# Designing a minibinder for a Verrucomicrobium response regulator

The target is a response regulator from Verrucomicrobium, possibly a single domain of it.

Target sequence: MPVTSFPPLDQHVVSIAVVDDHSIICAVFRSIAEDTPGLTFAWSAPDVRQGAAALQRELPDLLVVDVNLPDGSGYELARQALQEHRSLKVLVVSTNEGRVYSEQAHKAGARGFVNKNTSPDELLHAINTIRSGGTYFNPALKEPGLA

Starting binder sequence: HEEGGGESEEERERRRRLRRMKNFLIMIMWRLAKIINRLERELERIEESEDGGDEDSRMIKRMLRFMIEVLEEMVEVLLEMLEAVRQQ

Modelled complex:
């Protein structure tokens, strides 16, 4: 089968890094990145301090950040990283539900917010939306008819 | 294998099976993370409310820690399985 209909997504490889103190979450995003053409996994870190240090060593295209980290706020990490690196895109993840958490991610400059209760397919959809230049915020909480 | 870089149908089916296995493992891992997080929140709540109070609270905290430990062991097994699938 020829692959001439569209350029492969691997021409624009998007690197993903994760800051989350739960290793299982880091493993989920690593697996998604390794299984998805055009994505690669850069690094993971368990807290704010190590995440900030890793950003200085290797800037990813997409940073996935947990809201609650043992040494600080994922929102503050995201805000500071975005101030320092204008090309960086951020996806915030949280176990908390509700519009306020999605709105806080948006205020921090993130390109998206997902609840950790969502499916792996929705995680991939969020990643694909953001790497295509879009935003992904909490659409499962919308009433019917809201865009 | 078909010449010219083509993949045999048998190879495509194997690749699809491996992808399904990975997705299933990821789904389980994601749900386990939710459960662990809920247990950690409950443990934190008890520790903040009456950390030296009574024996029942100390017993419940020990039970929650053990449950989290068991679930984390399950995560390690799942991570090993996921890595084994990747290496195929």
């Amino acid at each position: 089968m020829p692959v001439t209909s569209f350029p492969p997504l691997d021409q624009h490889v998007v690197s993903i890094a994760v800051v989350d103190d739960h290793s299982i979450i880091c493993a989920v995003f690593r697996s998604i990145a390794e299984d998805t053409p055009g994505l690669t996994f850069a690094w993971s870190a368990p807290d704010v301090r190590q995440g900030a240090a890793a950003l200085q060593r290797e800037l990813p295209d997409l940073l996935v950040v947990d809201v609650n980290l043992p040494d600080g706020s994922g929102y503050e990490l995201a805000r500071q990283a975005l101030q320092e690196h204008r090309s960086l895109k951020v996806l915030v993840v949280s176990t908390n539900e509700g519009r306020v958490y999605s709105e806080q991610a948006h205020k921090a400059g993130a390109r998206g917010f997902v609840n950790k209760n969502t499916s792996p397919d929705e995680l991939l959809h969020a990643i694909n939306t953001i790497r295509s230049g879009g935003t992904y915020f909490n659409p499962a909480l919308k009433e019917p008819g809201l865009a | 294998h078909e010449e010219g870089g083509g993949e045999s149908e048998e190879e495509r089916e194997r690749r699809r099976r491996l992808r399904r296995m990975k997705n299933f493992l990821i789904m389980i891992m994601w749900r386990l993370a939710k459960i662990i997080n809920r247990l950690e929140r409950e443990l934190e709540r008890i520790e903040e409310s009456e950390d030296g109070g009574d024996e029942d609270s100390r017993m419940i905290k020990r039970m929650l820690r053990f449950m989290i430990e068991v679930l984390e062991e399950m995560v390690e097994v799942l991570l090993e399985m996921l890595e084994a699938v990747r290496q195929q």

Every structure and outcome here is a computed prediction, and none is a measurement.

## Round 1

Problem: The starting design is the current lead. In its second helix, Val75 rests against target Ile24 and Leu79 against target Ala27. What happens with phenylalanine in place of Val75 and glutamine in place of Leu79?

Solution: The pair is predicted to be neutral, so the lead stays. Phe75 reaches target Ile24, Ala27 and Val28, but Gln79 only grazes Ala27, and binder Glu40 loses its hydrogen bond to target His22. Gains and losses may cancel.

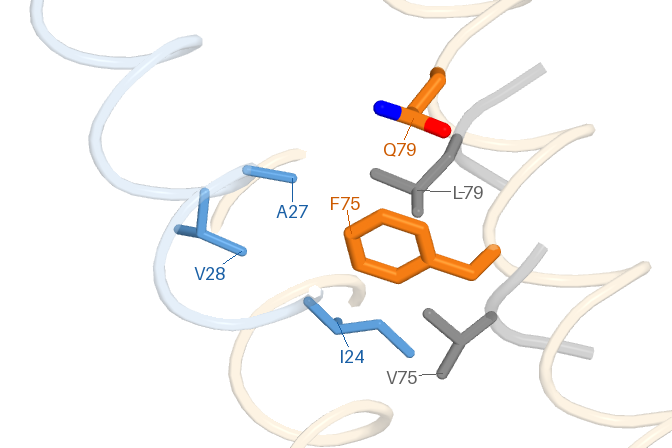
Phe75 and Gln79 with target Ile24, Ala27 and Val28; in close-ups, old side chains are gray, new ones orange and target residues blue. These views use one predicted model apiece and draw its polar contacts as dashes; some don't hold up in repeat predictions, and the text doesn't count them.

## Round 2

Problem: In the binder's first helix, Leu32 brushes target Ile24, Lys34 lies against target Asn117, and Arg41 skims target Thr95. How does the design fare with asparagine in place of Leu32, leucine in place of Lys34 and leucine in place of Arg41?

Solution: These mutations are predicted to be harmless, but are not kept. Leu34 meets target Lys116 as well as Asn117, while positions 32 and 41 give up contacts that were probably too faint to matter.

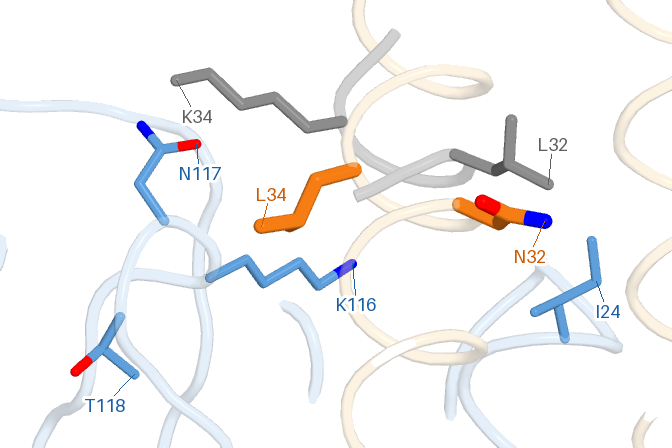
Leu34 and Asn32 with target Ile24, Lys116, Asn117 and Thr118.

## Round 3

Problem: Binder Trp30 nestles among target Ile25, Val28, Phe29, Lys116, Thr118 and Leu123, hydrogen-bonding to the backbone of Lys116 and Thr118. Binder Asn37 hydrogen-bonds to target Thr95. What follows from leucine in place of Trp30 and serine in place of Asn37?

Solution: The change is expected to enhance affinity and becomes the current lead. Leu30 touches target Val28 and Leu123, Ser37 lightly meets His22 and Thr95, and binder Lys34 gains a salt bridge to target Glu97. The lost hydrogen bonds make this hard to explain, though smaller side chains may seat the helix better.

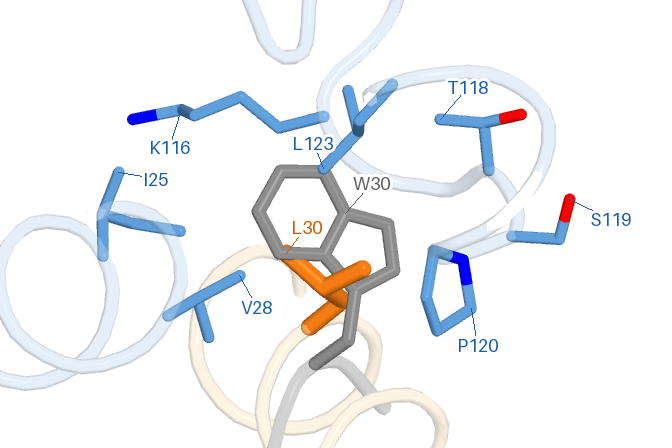
Leucine in place of Trp30, with target Val28, Leu123 and nearby residues.

## Round 4

Problem: Binder Leu30 sits against target Val28 and Leu123, while Leu82, in the second helix, grazes target Ser31. What is the effect of valine in place of Leu30 and glycine in place of Leu82?

Solution: The pair is predicted to be strongly deleterious and is dropped. No reliable bound arrangement emerges. Valine may be too short for the hydrophobic patch, or glycine may loosen the second helix.

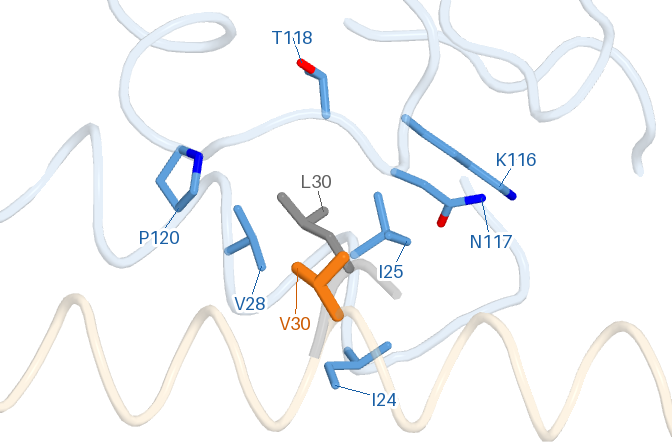
Valine in place of Leu30, with target residues including Val28, Thr118 and Pro120.

## Round 5

Problem: Binder Ile26 contacts target Val28 and Pro120. Lys34 lies along target Thr95 and Asn117 and pairs with Glu97, while Arg38 has no lasting partner. What comes of valine in place of Ile26, phenylalanine in place of Lys34 and lysine in place of Arg38?

Solution: Together they are predicted to be beneficial, and all enter the current lead. Val26 keeps the same partners, Lys38 stays free, and Phe34 covers target Thr95, Lys116 and Asn117. Binder Leu30 also reaches target Pro120. Broader packing may outweigh the lost salt bridge, though no mutation is tested alone.

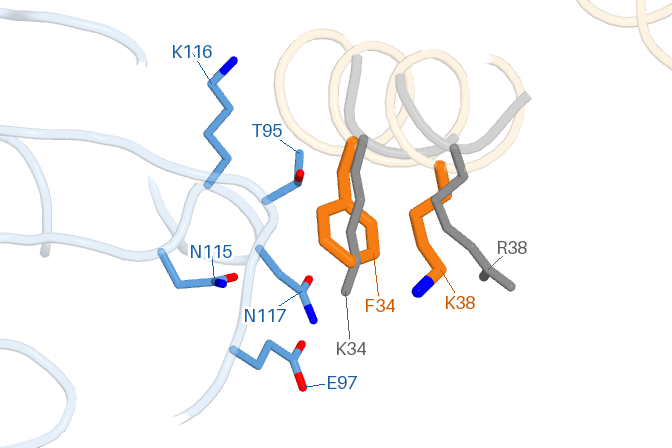
Phe34 and Lys38 with target Thr95, Glu97, Asn115, Lys116 and Asn117.

## Round 6

Problem: Binder Leu30 now touches target Val28, Ser119, Pro120 and Leu123, and Leu79 skims target Ser23, Ile24 and Ala27. How do alanine in place of Leu30 and glutamate in place of Leu79 perform?

Solution: They are expected to reduce affinity sharply and are discarded. The complex cannot be modelled with confidence. Alanine would leave the patch largely uncovered, although a charge near target Ile24 could also contribute.

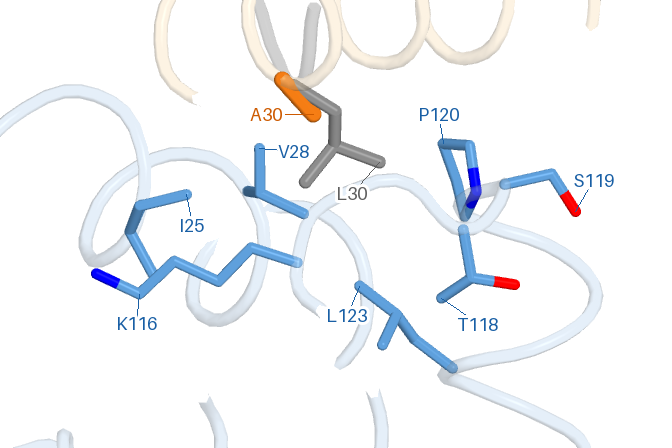
Alanine in place of Leu30, with target Val28, Ser119, Pro120, Leu123 and their neighbors.

## Round 7

Problem: Binder Arg19 grazes target Asp35, Leu32 grazes Ile24, and Leu79 lightly meets Ser23, Ile24 and Ala27. What results from lysine in place of Arg19, arginine in place of Leu32 and isoleucine in place of Leu79?

Solution: The set is predicted to be harmful, and the lead stands. Lys19 loses touch with the target, Ile79 settles on Ala27, and Arg32 presses against Ile24. A charge beside that hydrophobic residue is one possible cost.

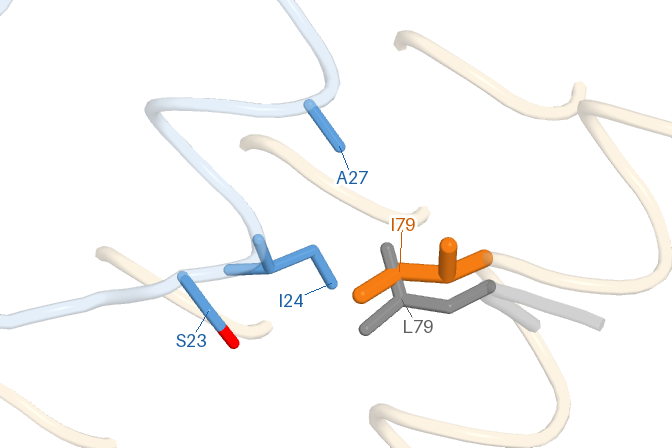
Isoleucine in place of Leu79, with target Ser23, Ile24 and Ala27.

## Round 8

Problem: Binder Phe34 covers target Thr95, Lys116 and Asn117. What does glutamate in place of Phe34 do?

Solution: This mutation is predicted to be deleterious and is not adopted. Glu34 retains only target Asn117 and sits near the negative Glu97, while binder Arg31 loses a hydrogen bond to Asn117. Repulsion and reduced packing are the likely causes.

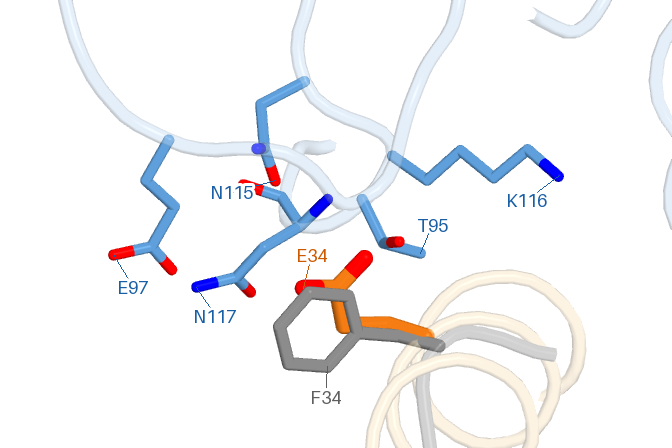
Glutamate in place of Phe34, with target Thr95, Glu97, Asn115, Lys116 and Asn117.

## Round 9

Problem: Binder Leu30 occupies the patch around target Val28, Pro120 and Leu123, while Glu83, in the second helix, has no stable target contact. What about arginine in place of Leu30 and arginine in place of Glu83?

Solution: A large drop in affinity is expected, so neither is kept. No dependable binding geometry is found. Burying a charge at position 30 is the likelier problem, though Arg83 is not ruled out.

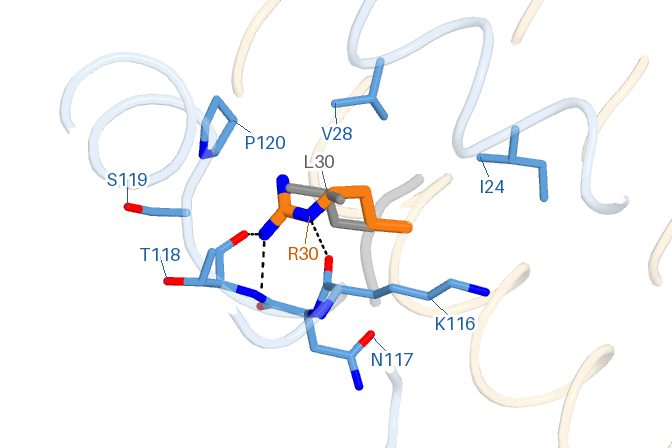
Arginine in place of Leu30, with target residues including Ile24, Val28 and Pro120.

## Round 10

Problem: Binder Ala33, in the first helix, rests against target Ile25. How does the design respond to glycine in place of Ala33?

Solution: The mutation is predicted to be strongly beneficial and joins the current lead. Gly33 only brushes target Ile24 and Ile25, but farther along the helix, Ser37 hydrogen-bonds to target His22, Lys38 meets Thr95, and Arg41 hydrogen-bonds to Asn68. Glycine usually destabilizes helices, yet here removing a methyl group may let the helix lie closer.

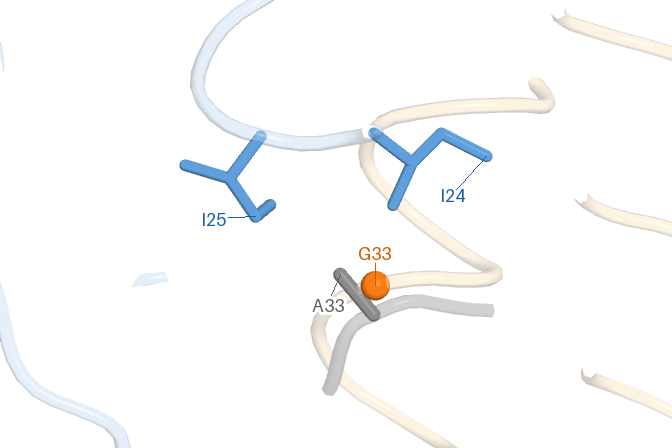
Glycine in place of Ala33, with target Ile24 and Ile25.

## Round 11

Problem: His1, in the binder's opening loop, makes no lasting target contact, while Arg41 hydrogen-bonds to target Asn68 and Asn96. What changes with serine in place of His1 and aspartate in place of Arg41?

Solution: The predicted effect is neutral, leaving the lead as it is. Ser1 stays free, Asp41 just grazes target Thr95, and binder Ser37 and Lys38 lose their packing there. These peripheral contacts appear dispensable.

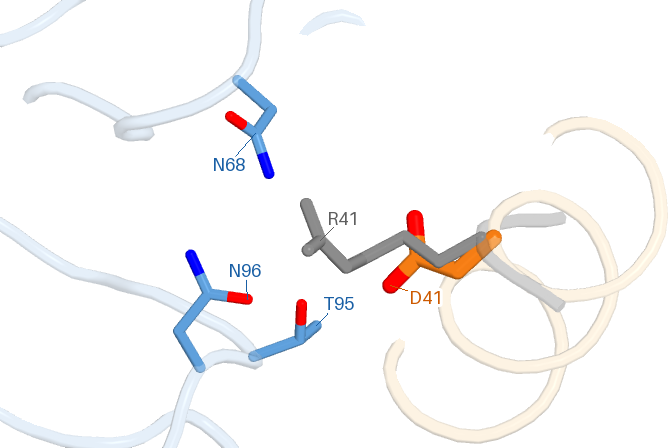
Aspartate in place of Arg41, with target Asn68, Thr95 and Asn96.

## Round 12

Problem: Glu48, in the binder's first helix, has no regular target partner, and Val75 touches target Ile24. What is the outcome of arginine in place of Glu48 and alanine in place of Val75?

Solution: The pair is predicted to be helpful and is carried into the current lead. Arg48 stays free, Ala75 still meets target Ile24, and binder Leu79 gains Ser23. Binder Met29 loses target Ala27 and Val28, and Arg41 its hydrogen bond to Asn68. The second helix may sit closer, but the contacts give no clear explanation.

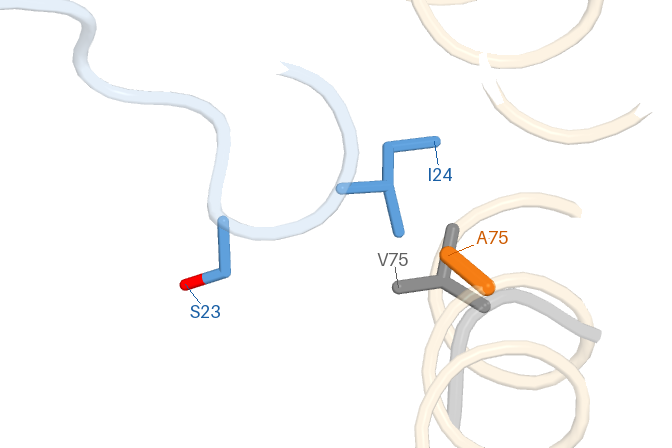
Alanine in place of Val75, with target Ser23 and Ile24.

## Round 13

Problem: Binder Glu44, in the first helix, holds no target contact. Arg86, in the second, forms a salt bridge with target Glu34 while lying near the positive target Arg30. How do lysine in place of Glu44 and phenylalanine in place of Arg86 fare?

Solution: They are expected to reduce affinity and are set aside. Neither new side chain engages the target. Binder Met29 regains target Ala27 and Val28, but Lys38 loses Thr95 and Leu79 loses Ser23. The salt bridge may have been worth the neighboring repulsion.

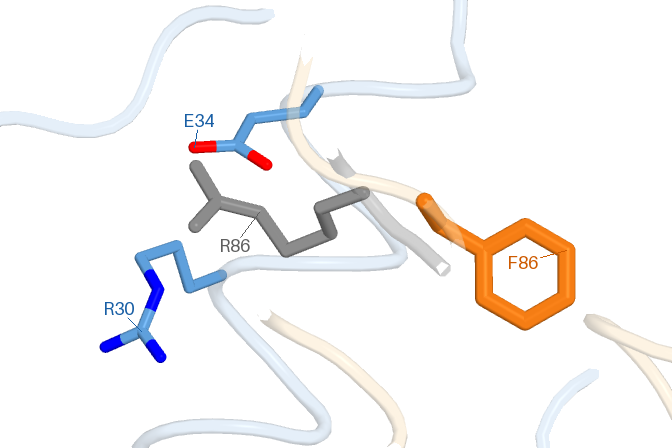
Phenylalanine in place of Arg86, with target Arg30 and Glu34.

## Round 14

Problem: In the binder's first helix, Lys22 forms a salt bridge with target Asp35, and Met29 lies against target Ile24. What follows from tyrosine in place of Lys22 and arginine in place of Met29?

Solution: The pair is predicted to be very harmful and is rejected. The binder's placement becomes uncertain. Losing a charge pair and putting a charge against a hydrophobic surface could both be responsible.

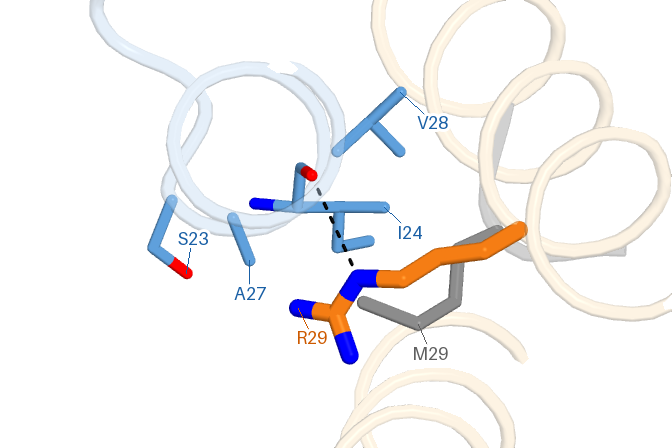
Arginine in place of Met29, with target Ser23, Ile24, Ala27 and Val28.

## Round 15

Problem: In the binder's second helix, Glu55 has no persistent target contact, and Leu79 touches target Ser23 and Ile24. What happens with proline in place of Glu55 and isoleucine in place of Leu79?

Solution: Both together are predicted to be harmless, and the lead is unchanged. Pro55 stays clear of the target, and Ile79 keeps leucine's partners. This suggests that Arg32 or Lys19 accounts for the loss in round 7, although the lead has since changed.

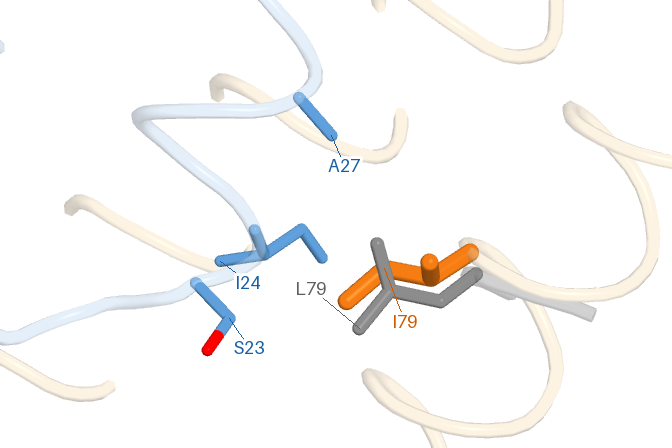
Isoleucine in place of Leu79, with target Ser23, Ile24 and Ala27.

## Round 16

Problem: Binder Lys22 pairs with target Asp35. Binder Glu40 lies against and hydrogen-bonds to target His22, close to the negative Asp21. What comes of tyrosine in place of Lys22 and proline in place of Glu40?

Solution: The combination is predicted to be severely deleterious and is dropped. Tyr22 touches target Asp35 without a salt bridge, Pro40 loses His22, and binder Ser37 loses target Thr95. Proline may also kink the helix, so the blame cannot be divided.

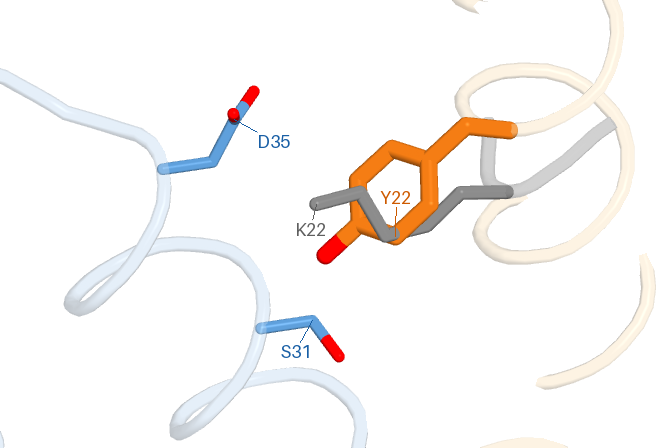
Tyrosine in place of Lys22, with target Ser31 and Asp35.

## Round 17

Problem: Binder Phe34 covers target Thr95, Lys116 and Asn117, Leu79 meets Ser23 and Ile24, and Arg86 pairs with target Glu34. What is the effect of leucine in place of Phe34, valine in place of Leu79 and lysine in place of Arg86?

Solution: Affinity is expected to fall steeply, so the lead stays. Leu34 keeps the same partners and Lys86 the salt bridge, while Val79 only grazes target Ala27. Smaller side chains may pack less fully, but the contacts hardly explain so large a loss.

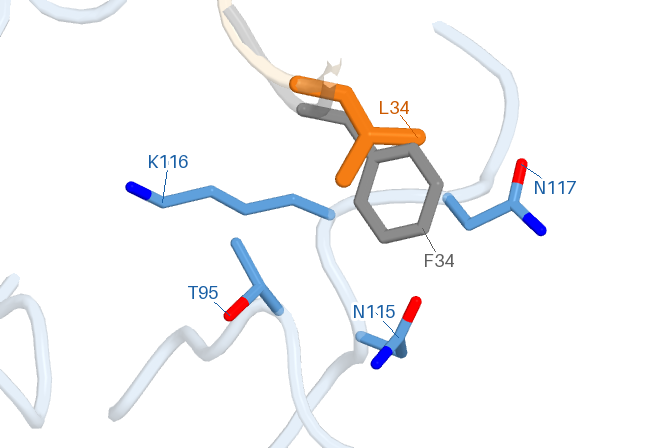
Leucine in place of Phe34, with target Thr95, Asn115, Lys116 and Asn117.

## Round 18

Problem: In the binder's first helix, Ile36 brushes target His22 and Ile24, and Ser37 rests on target Thr95. How does the design do with asparagine in place of Ile36 and lysine in place of Ser37?

Solution: The pair is predicted to be highly harmful and is not kept. Asn36 meets target His22, and Lys37 forms salt bridges with target Asp20, Asp21 and Asp66 plus a hydrogen bond to His22. However, binder Phe34 loses target Asn117 and Leu79 loses Ser23. Stripping water from these charges may cost more than pairing them returns, and losing Ile36 may weaken the binder's own packing.

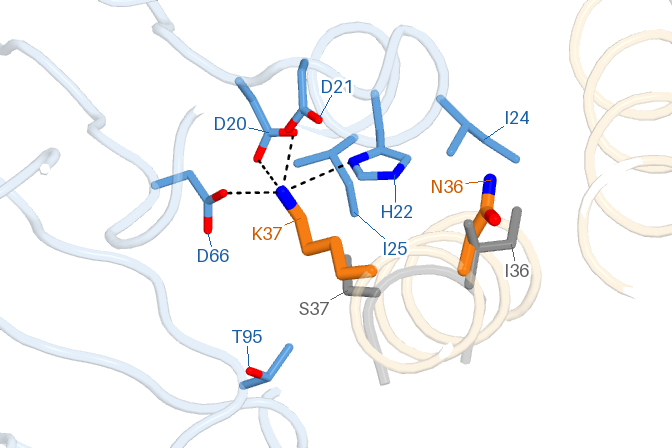
Lys37 and Asn36 with target residues including Asp20, Asp21, His22, Asp66 and Thr95.

## Round 19

Problem: Binder Ser37 and Lys38 both touch target Thr95. What results from alanine in place of Ser37 and alanine in place of Lys38?

Solution: The change is predicted to be neutral, and the lead holds. Both alanines skim target Thr95, and Ala37 also brushes His22 and Lys116. Neither original side chain seems essential.

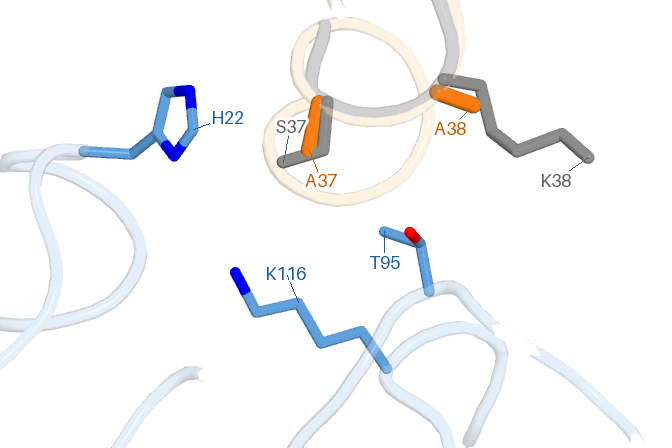
Ala37 and Ala38 with target His22, Thr95 and Lys116.

## What this target wants

The best design is the lead from round 12, which carries the mutations of rounds 3, 5, 10 and 12. It is predicted to bind far better than the start, with a confidently modelled interface.

Final binder sequence: HEEGGGESEEERERRRRLRRMKNFLVMIMLRLGFIISKLERELERIERSEDGGDEDSRMIKRMLRFMIEVLEEMAEVLLEMLEAVRQQ

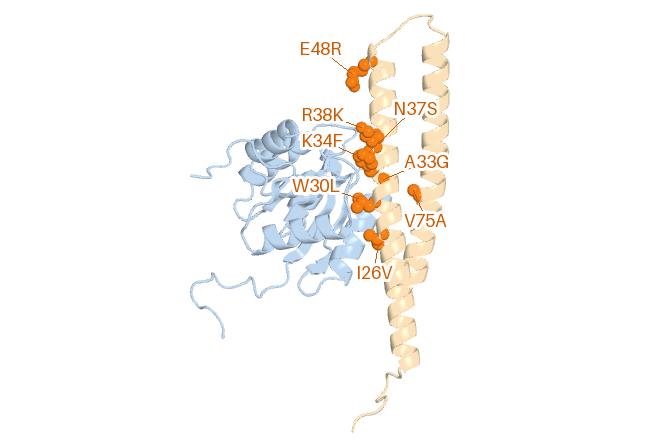
The final complex, with the target pale blue, the binder pale orange and side chains that differ from the start as orange spheres.

The predictions favor a close-fitting first helix with a hydrophobic face. Binder Val26 meets target Val28 and Pro120, Met29 meets Ile24, and Leu30 lies against Thr118, Ser119, Pro120 and Leu123. Phe34 covers target Thr95, Lys116 and Asn117. Glycine at binder position 33 is the only gain traced to a single mutation, and serine or alanine suits position 37.

On the second helix, the predictions favor Ala75 and leucine or isoleucine at 79, beside target Ile24. At the edges, they support keeping binder Lys22 paired with target Asp35 and binder Arg86 with target Glu34. Binder positions 38 and 41 appear tolerant.

The predictions disfavor glutamate at binder position 34, near target Glu97. Other warnings come from combined mutations and are less certain: short or charged residues at 30, arginine at 29 or 32, tyrosine at 22, lysine at 37, and proline at 40. Throughout, a snug fit seems to count for more than extra polar contacts.